The target is a UDP N-acetylglucosamine O-acyltransferase C-terminal domain-containing protein from Bacteroidota.

Target sequence: MNLAGHITIDDYAILGGLTAVHQFVQIGRHVMVGGGSLVMKDVPHYVKAARNPLSYEGVNSIGLRRRGFTQEQINNIHEIYRYLFIKNSNISQGLKMVQAELPDTAEKDEIVQFIMASQRGIMKGYHSTIS

Starting minibinder sequence: SMGRMLTLAQVFEILERLFEGLGDIISPRLEFEILWALNKALEKNGQVISAREVLEILDRVGEEYGLSPEDRERIRRAARRIIEEVLSQ

Predicted complex (target, then binder):
């Protein structure tokens, strides 16, 4: 069975109904996955994810607030993902810029470590052409 | 006023009070759908949202979930009251 010890779902992650998760996928802390999703890639900490293929839909701001994160922490997380998925041409370049330009925070360290350790690769960033 | 913008902290307070007060009609599944929709709106609006938009989203999500008109009215009344209280703080 795909679920038997081959999937990691971290603290406070919430998956919408009818979500299927591929084996070996890692889902980070404080993630929300939209209902009916097919999760084929790793989902880094703190994000909302949906659509097919699974894509970045922003930061789980309300969930983070519920867990005591400050507005400053949440803003910093937003800026990290802007660098990773929007500002830079790919995640590898985004990681370099995040480490070079953004404040050192526990959240940054966790996100960077998650992405560097990913075996299946990270879900797609926010972006697509609407047809 | 319903045109007033709410901060993320205010949205969180409104939701916690609403979910606590209406647990008889707001199941965990409906909670998820409400949270999803509001997180999406906050993302689009730069982490602020108007009181009017919160009310509109609550009603739309409740309708899509299949709540009765009576239950939708209970949510609208409670949410409006809570929003007014939060805005007066």
């Amino acid at each position: 069975m795909n679920l038997a010890g081959h999937i990691t779902i971290d603290d406070y992650a919430i998956l919408g109904g009818l979500t299927a998760v591929h084996q070996f996928v890692q889902i980070g802390r404080h993630v929300m996955v939209g209902g009916g999703s097919l999760v084929m890639k790793d989902v880094p900490h703190y994000v909302k994810a949906a659509r097919n293929p699974l894509s970045y839909e922003g930061v789980n701001s309300i969930g983070l607030r519920r867990r005591g994160f400050t507005q400053e922490q949440i803003n910093n997380i937003h800026e990290i993902y802007r660098y990773l998925f929007i500002k830079n041409s790919n995640i590898s370049q985004g990681l370099k810029m995040v480490q070079a330009e953004l404040p050192d925070t526990a959240e940054k360290d966790e996100i960077v470590q998650f992405i560097m350790a990913s075996q299946r690769g990270i879900m797609k960033g926010y972006h697509s052409t609407i047809s | 006023s319903m045109g007033r913008m709410l901060t993320l902290a205010q949205v969180f307070e409104i939701l916690e009070r609403l979910f606590e007060g209406l647990g008889d009609i707001i199941s965990p599944r409906l909670e998820f759908e409400i949270l999803w929709a509001l997180n999406k709106a906050l993302e689009k609006n730069g982490q602020v949202i108007s009181a009017r938009e919160v009310l509109e989203i609550l009603d739309r999500v409740g309708e899509e979930y299949g709540l009765s008109p009576e239950d939708r009215e209970r949510i609208r009344r409670a949410a409006r009251r809570i929003i007014e209280e939060v805005l007066s703080q």

All structures and effects on binding described here are computed predictions, not measurements.

## Candidate 1: E16W

Binder E16, in helix 1, forms a salt bridge with target R66. What happens when E16W replaces the acid with a large aromatic ring?

Result: Predicted binding is weaker, and the starting sequence remains the working design. The model cannot place this candidate reliably, so its contacts are unknown, but losing the charge that pairs with R66 is a plausible cause.

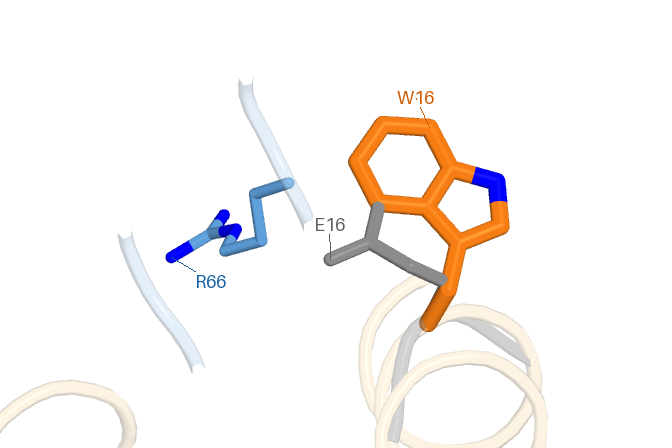
E16W, overlaid on the earlier design's pose near target R66, with the old side chain gray, the new one orange and the target blue. Throughout, dashed lines are the polar contacts of just the one model drawn; the text counts only contacts that most of the models share.

## Candidate 2: L35D/K40D

In binder helix 2, L35 only grazes target M32, I62 and R66, and K40 makes slight contact with target K48. How does L35D/K40D fare?

Result: The predicted gain is large, and both mutations enter the working design. D35 forms a salt bridge with target R66 and D40 with target K48, although binder Q47 loses its hydrogen bond to target S61. Matching acids to these basic residues probably explains the gain, but neither mutation can be credited separately.

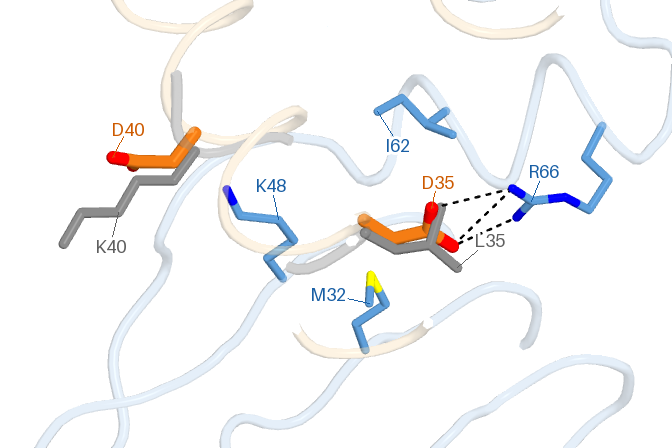
L35D/K40D with target M32, K48, I62 and R66.

## Candidate 3: W36N

Binder W36, in helix 2, lies against target M32, V33, G34, K48 and A50. What does the smaller, polar side chain of W36N do here?

Result: Predicted binding is greatly reduced, so W36 stays. N36 touches target M32 and hydrogen-bonds to K48, but leaves the rest of the patch. The new bond apparently cannot replace the broad cover that tryptophan gives these loop and strand residues.

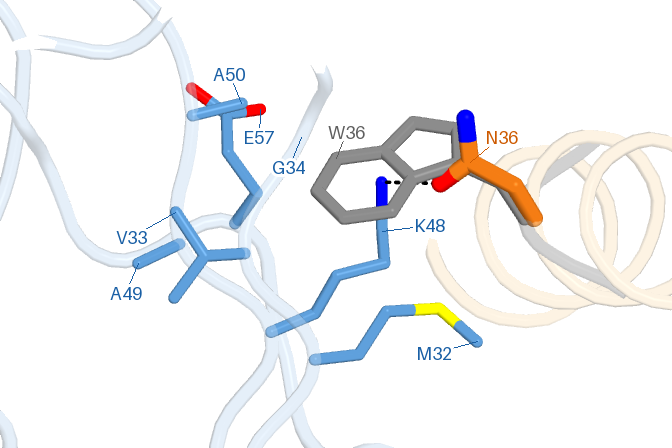
W36N with target M32, V33, G34, K48, A49, A50 and E57.

## Candidate 4: D40K

Binder D40 pairs with target K48. What follows when D40K restores the original lysine while D35 stays in place?

Result: There is a large predicted loss, and D40 is kept. No dependable bound structure emerges, though repulsion between the lysines is a likely explanation. This reversal shows that position 40 matters even with D35 present.

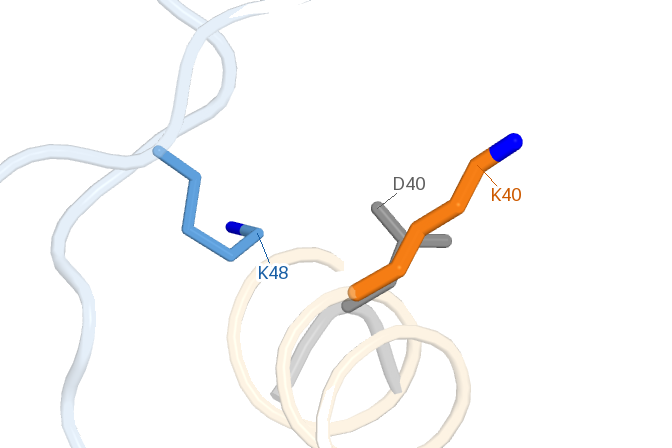
D40K beside target K48.

## Candidate 5: Q47M

Q47, in a binder loop, now only brushes target S61, Q71 and H78. How does Q47M, which trades an amide for a nonpolar group, affect the design?

Result: Predicted binding is improved, and Q47M is carried forward. M47 rests against target H78, and binder W36 gains contact with target E57. A flexible methionine may fit the histidine ring better than a glutamine that no longer hydrogen-bonds there.

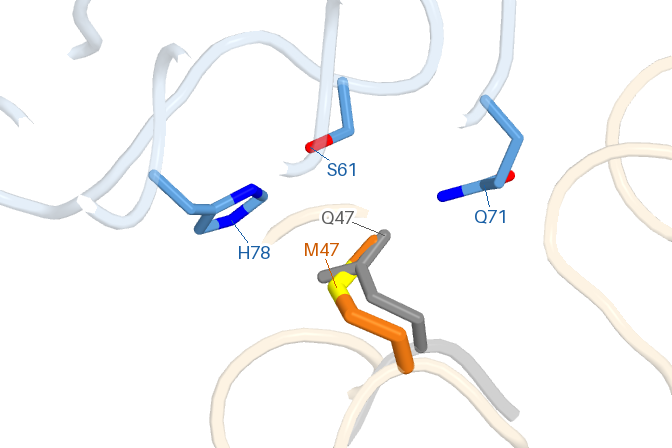
Q47M with target S61, Q71 and H78.

## Candidate 6: A9E/L15Y

In binder helix 1, A9 just reaches target R65, and L15 sits against target I62. What is the effect of A9E/L15Y?

Result: The pair gives weaker predicted binding and is dropped. E9 lies along target R65 and forms a salt bridge with it, while Y15 still contacts I62. These contacts do not explain the loss, and either mutation could be responsible.

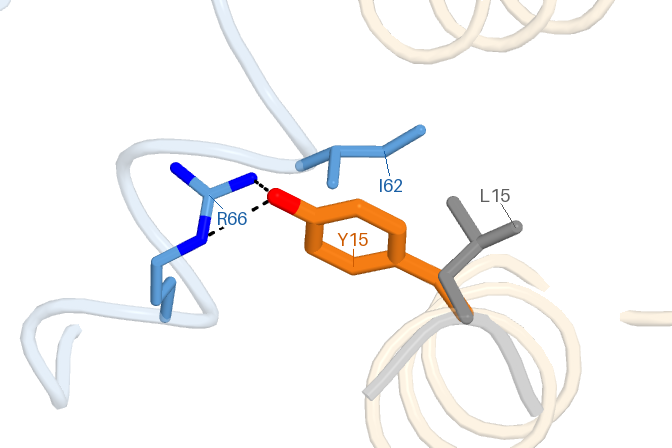
The L15Y mutation with target I62 and R66.

## Candidate 7: L8M/E43D

Binder L8, in helix 1, nestles against target S61, I62 and I74. Binder E43, in helix 2, contacts target G58 and hydrogen-bonds to H78. How does L8M/E43D compare with the working design?

Result: Predicted binding is much weaker, and neither mutation is kept. M8 touches target S61, R65 and Q71, leaving the isoleucines. D43 forms a salt bridge with target K48, while binder D40 loses its own. Poorer hydrophobic packing, competition for K48, or both could account for the loss.

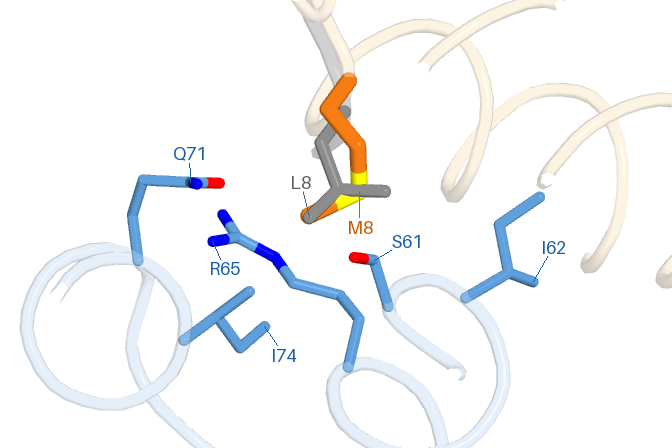
The L8M mutation with target S61, I62, R65, Q71 and I74.

## Candidate 8: I14V

Binder I14, in helix 1, has no persistent contact with the target. What does shortening it with I14V do?

Result: Predicted binding is essentially unchanged, and the working design keeps its isoleucine. V14 makes no lasting target contact either, which probably explains why the trim matters so little.

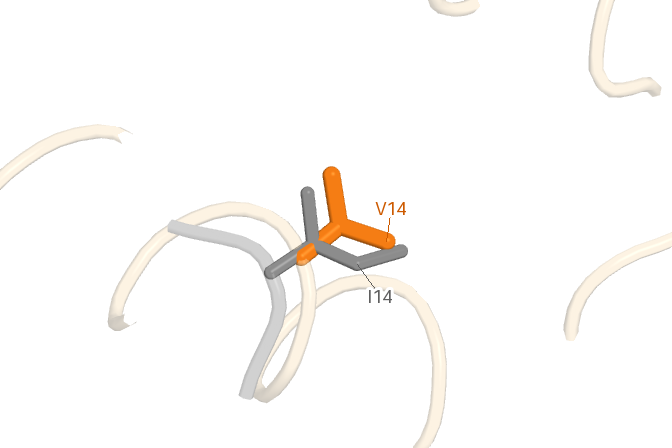
Binder I14V, with no target residue near enough to be drawn.

## Candidate 9: L42D

Binder L42, in helix 2, leans on target I62. What happens when L42D adds another acid to this helix?

Result: A large predicted loss follows, so L42 remains. D42 hydrogen-bonds to target S61 but gives up I62. Binder L8 also loses target I74, and binder W36 loses target E57. Unlike the acids at 35 and 40, this one finds no basic partner, and a charge beside nonpolar I62 is probably costly.

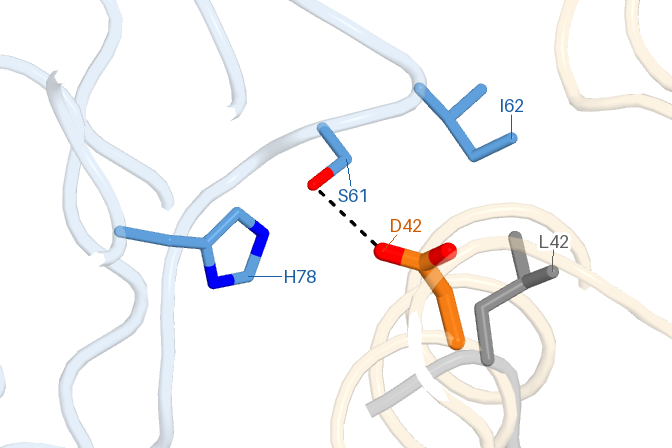
L42D with target S61, I62 and H78.

## Candidate 10: L8N

Binder L8 contacts target S61, I62 and I74, all in helices. How does L8N, similar in size but polar, perform?

Result: Predicted binding is sharply reduced, and L8 is retained. The modelled placement is too uncertain to yield contacts. An amide is presumably a poor substitute for leucine against the target's isoleucines.

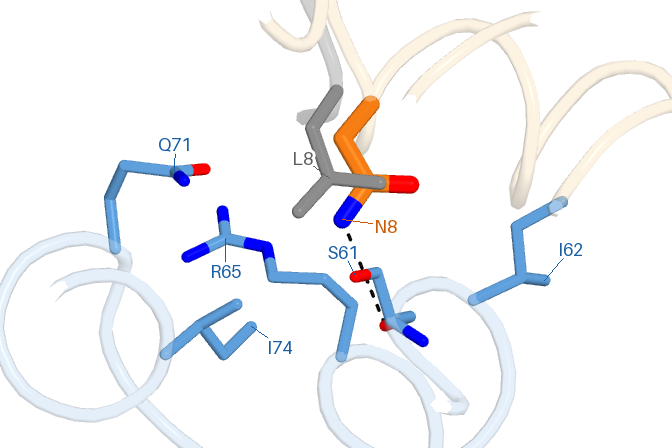
L8N with target S61, I62, R65, Q71 and I74.

## Candidate 11: F32Y

Binder F32, in helix 2, covers the target loop residues I14, G16 and M32. What does the added hydroxyl of F32Y change?

Result: The mutation brings a predicted loss and is not adopted. Y32 keeps those contacts and adds hydrogen bonds to the backbone of target G16 and V33, while binder W36 loses target E57. The new bonds may not repay the cost of stripping water from the hydroxyl, but the contacts leave the cause unclear.

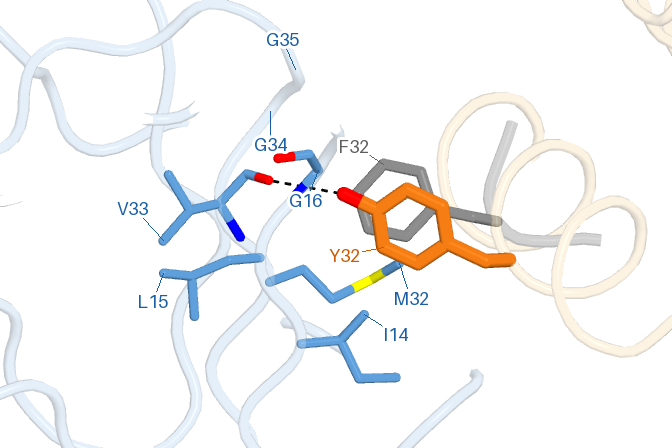
F32Y with target I14, L15, G16, M32, V33, G34 and G35.

## Candidate 12: L8M

Binder L8 still sits against target S61, I62 and I74. What does L8M do alone, with binder E43 left intact?

Result: Predicted binding is far weaker, so leucine stays. M8 contacts target S61 and R65 but neither isoleucine, suggesting that leucine's branched shape matters as well as its nonpolar character. L8M is therefore enough to cause a large loss like that of candidate 7, though this does not show E43D to be harmless.

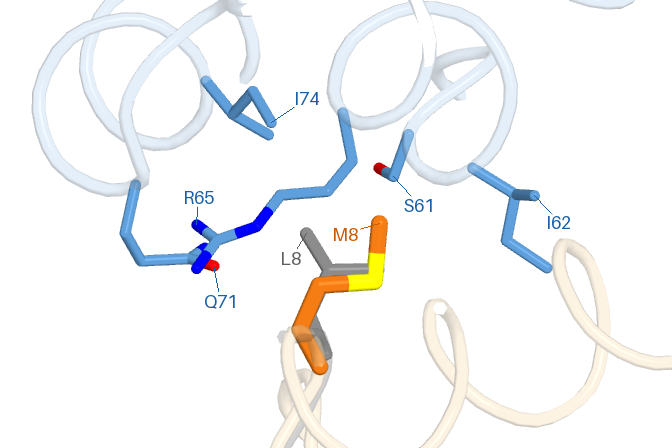
L8M with target S61, I62, R65, Q71 and I74.

## Candidate 13: E16G/D35M

Binder E16 and D35 each form a salt bridge with target R66, from different helices. What is the outcome of E16G/D35M?

Result: The predicted loss is large, and both acids stay. G16 has no stable target contact, and M35 settles against target I62. Leaving R66 without these partners is the likely cause. Glycine may also destabilize helix 1, and the effects of the mutations cannot be separated.

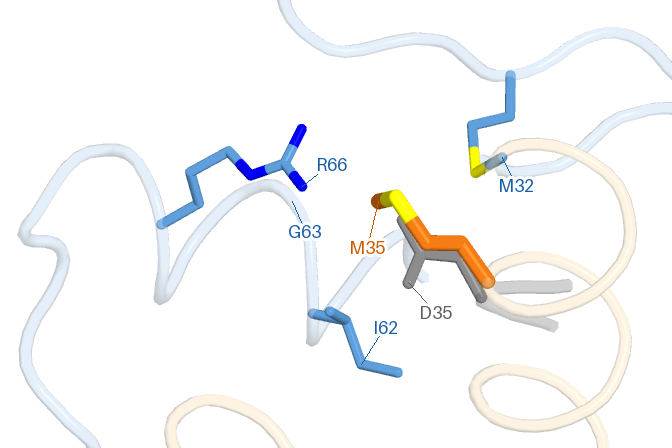
The D35M mutation with target M32, I62, G63 and R66.

## Candidate 14: E43S

Binder E43 lies against target G58 and hydrogen-bonds to H78. How does the short, neutral side chain of E43S fare?

Result: Predicted binding is much reduced, and E43 is kept. S43 only skims target H78 and no longer rests on G58. Serine appears too short to span the gap, and the missing charge may also contribute.

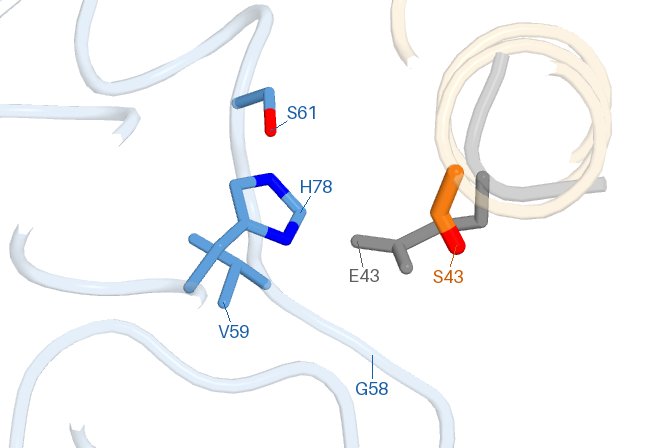
E43S with target G58, V59, S61 and H78.

## Candidate 15: F12V

Binder F12, in helix 1, lies across target R65 and R66. What happens when F12V exchanges the ring for a small, branched side chain?

Result: Predicted binding is stronger, and F12V joins the working design. V12 keeps contact with the arginines and adds target I62, while binder L8 gains target R65. Less bulk may let helix 1 fit more snugly against this target helix.

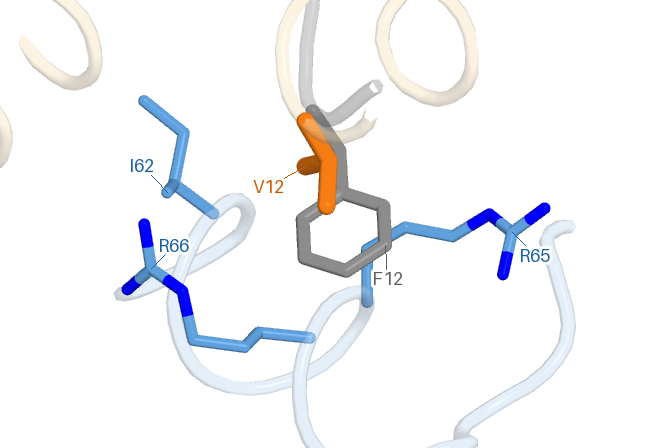
F12V with target I62, R65 and R66.

## Candidate 16: L8A

Binder L8 now contacts target S61, I62, R65 and I74. What does reducing its size with L8A do?

Result: This is a large predicted loss, and L8 stays. A8 makes only glancing contact with target R65 and Q71. Together with the methionine and asparagine candidates, this suggests that the site needs nonpolar bulk in a shape like leucine's.

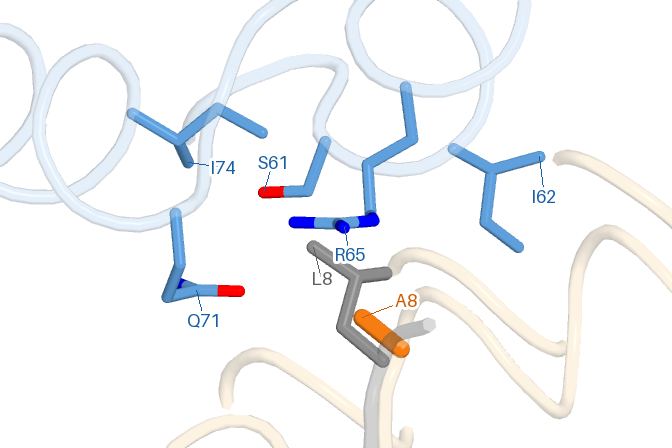
L8A with target S61, I62, R65, Q71 and I74.

## Candidate 17: N39Q/E43D

Binder N39, in helix 2, contacts target K48, N60 and I62, and hydrogen-bonds to N60 and the backbone of S61 and I62. Binder E43 rests on target G58. What comes of lengthening one and shortening the other with N39Q/E43D?

Result: Predicted binding is greatly reduced, and neither mutation is carried forward. Q39 keeps the packing and backbone bonds but loses the hydrogen bond to target N60. D43 leaves target G58 for a salt bridge with K48. Side-chain length may matter at either position, but neither mutation is tested alone.

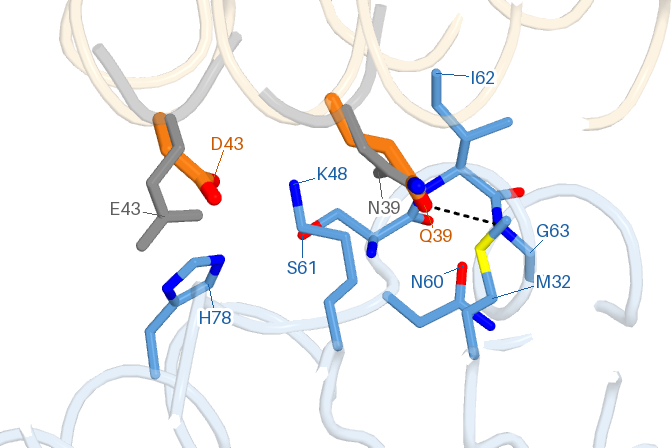
N39Q/E43D with target M32, K48, N60, S61, I62, G63 and H78.

## What the predictions favor

The best design is candidate 15, which carries F12V/L35D/K40D/Q47M. Its predicted binding is much stronger than that of the starting design, and its interface is modelled with confidence.

Final sequence: SMGRMLTLAQVVEILERLFEGLGDIISPRLEFEIDWALNDALEKNGMVISAREVLEILDRVGEEYGLSPEDRERIRRAARRIIEEVLSQ

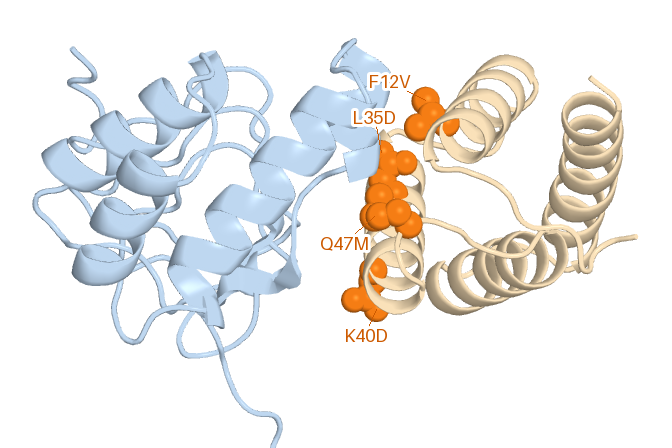
The whole final complex, with the target pale blue, the binder pale orange and the side chains that differ from the start as orange spheres.

The predictions favor compact, branched, nonpolar side chains around target I62, supplied by binder L8, V12, L15 and L42. Leucine is preferred at position 8, where it also reaches target I74, and valine is preferred to phenylalanine at 12. On the target's loops and strands near M32, they favor the aromatic rings of binder F32 and W36. Against target H78, they prefer methionine to glutamine at binder position 47.

They also favor acids facing the target's basic residues: binder E16 and D35 near R66, and binder D40 near K48. Of these salt bridges, only that of D35 appears among the final model's main contacts, so the case for E16 and D40 rests on earlier candidates. Binder N39 supplies an amide that hydrogen-bonds to target N60 and the neighboring backbone, and the long acid of binder E43 reaches target G58.

The predictions argue against a charge at binder position 42, a lysine at 40, a tyrosine at 32, small polar residues at 36 or 43, and methionine, asparagine or alanine at 8. An added hydrogen bond or salt bridge is not enough by itself, since several candidates gain one and still have weaker predicted binding.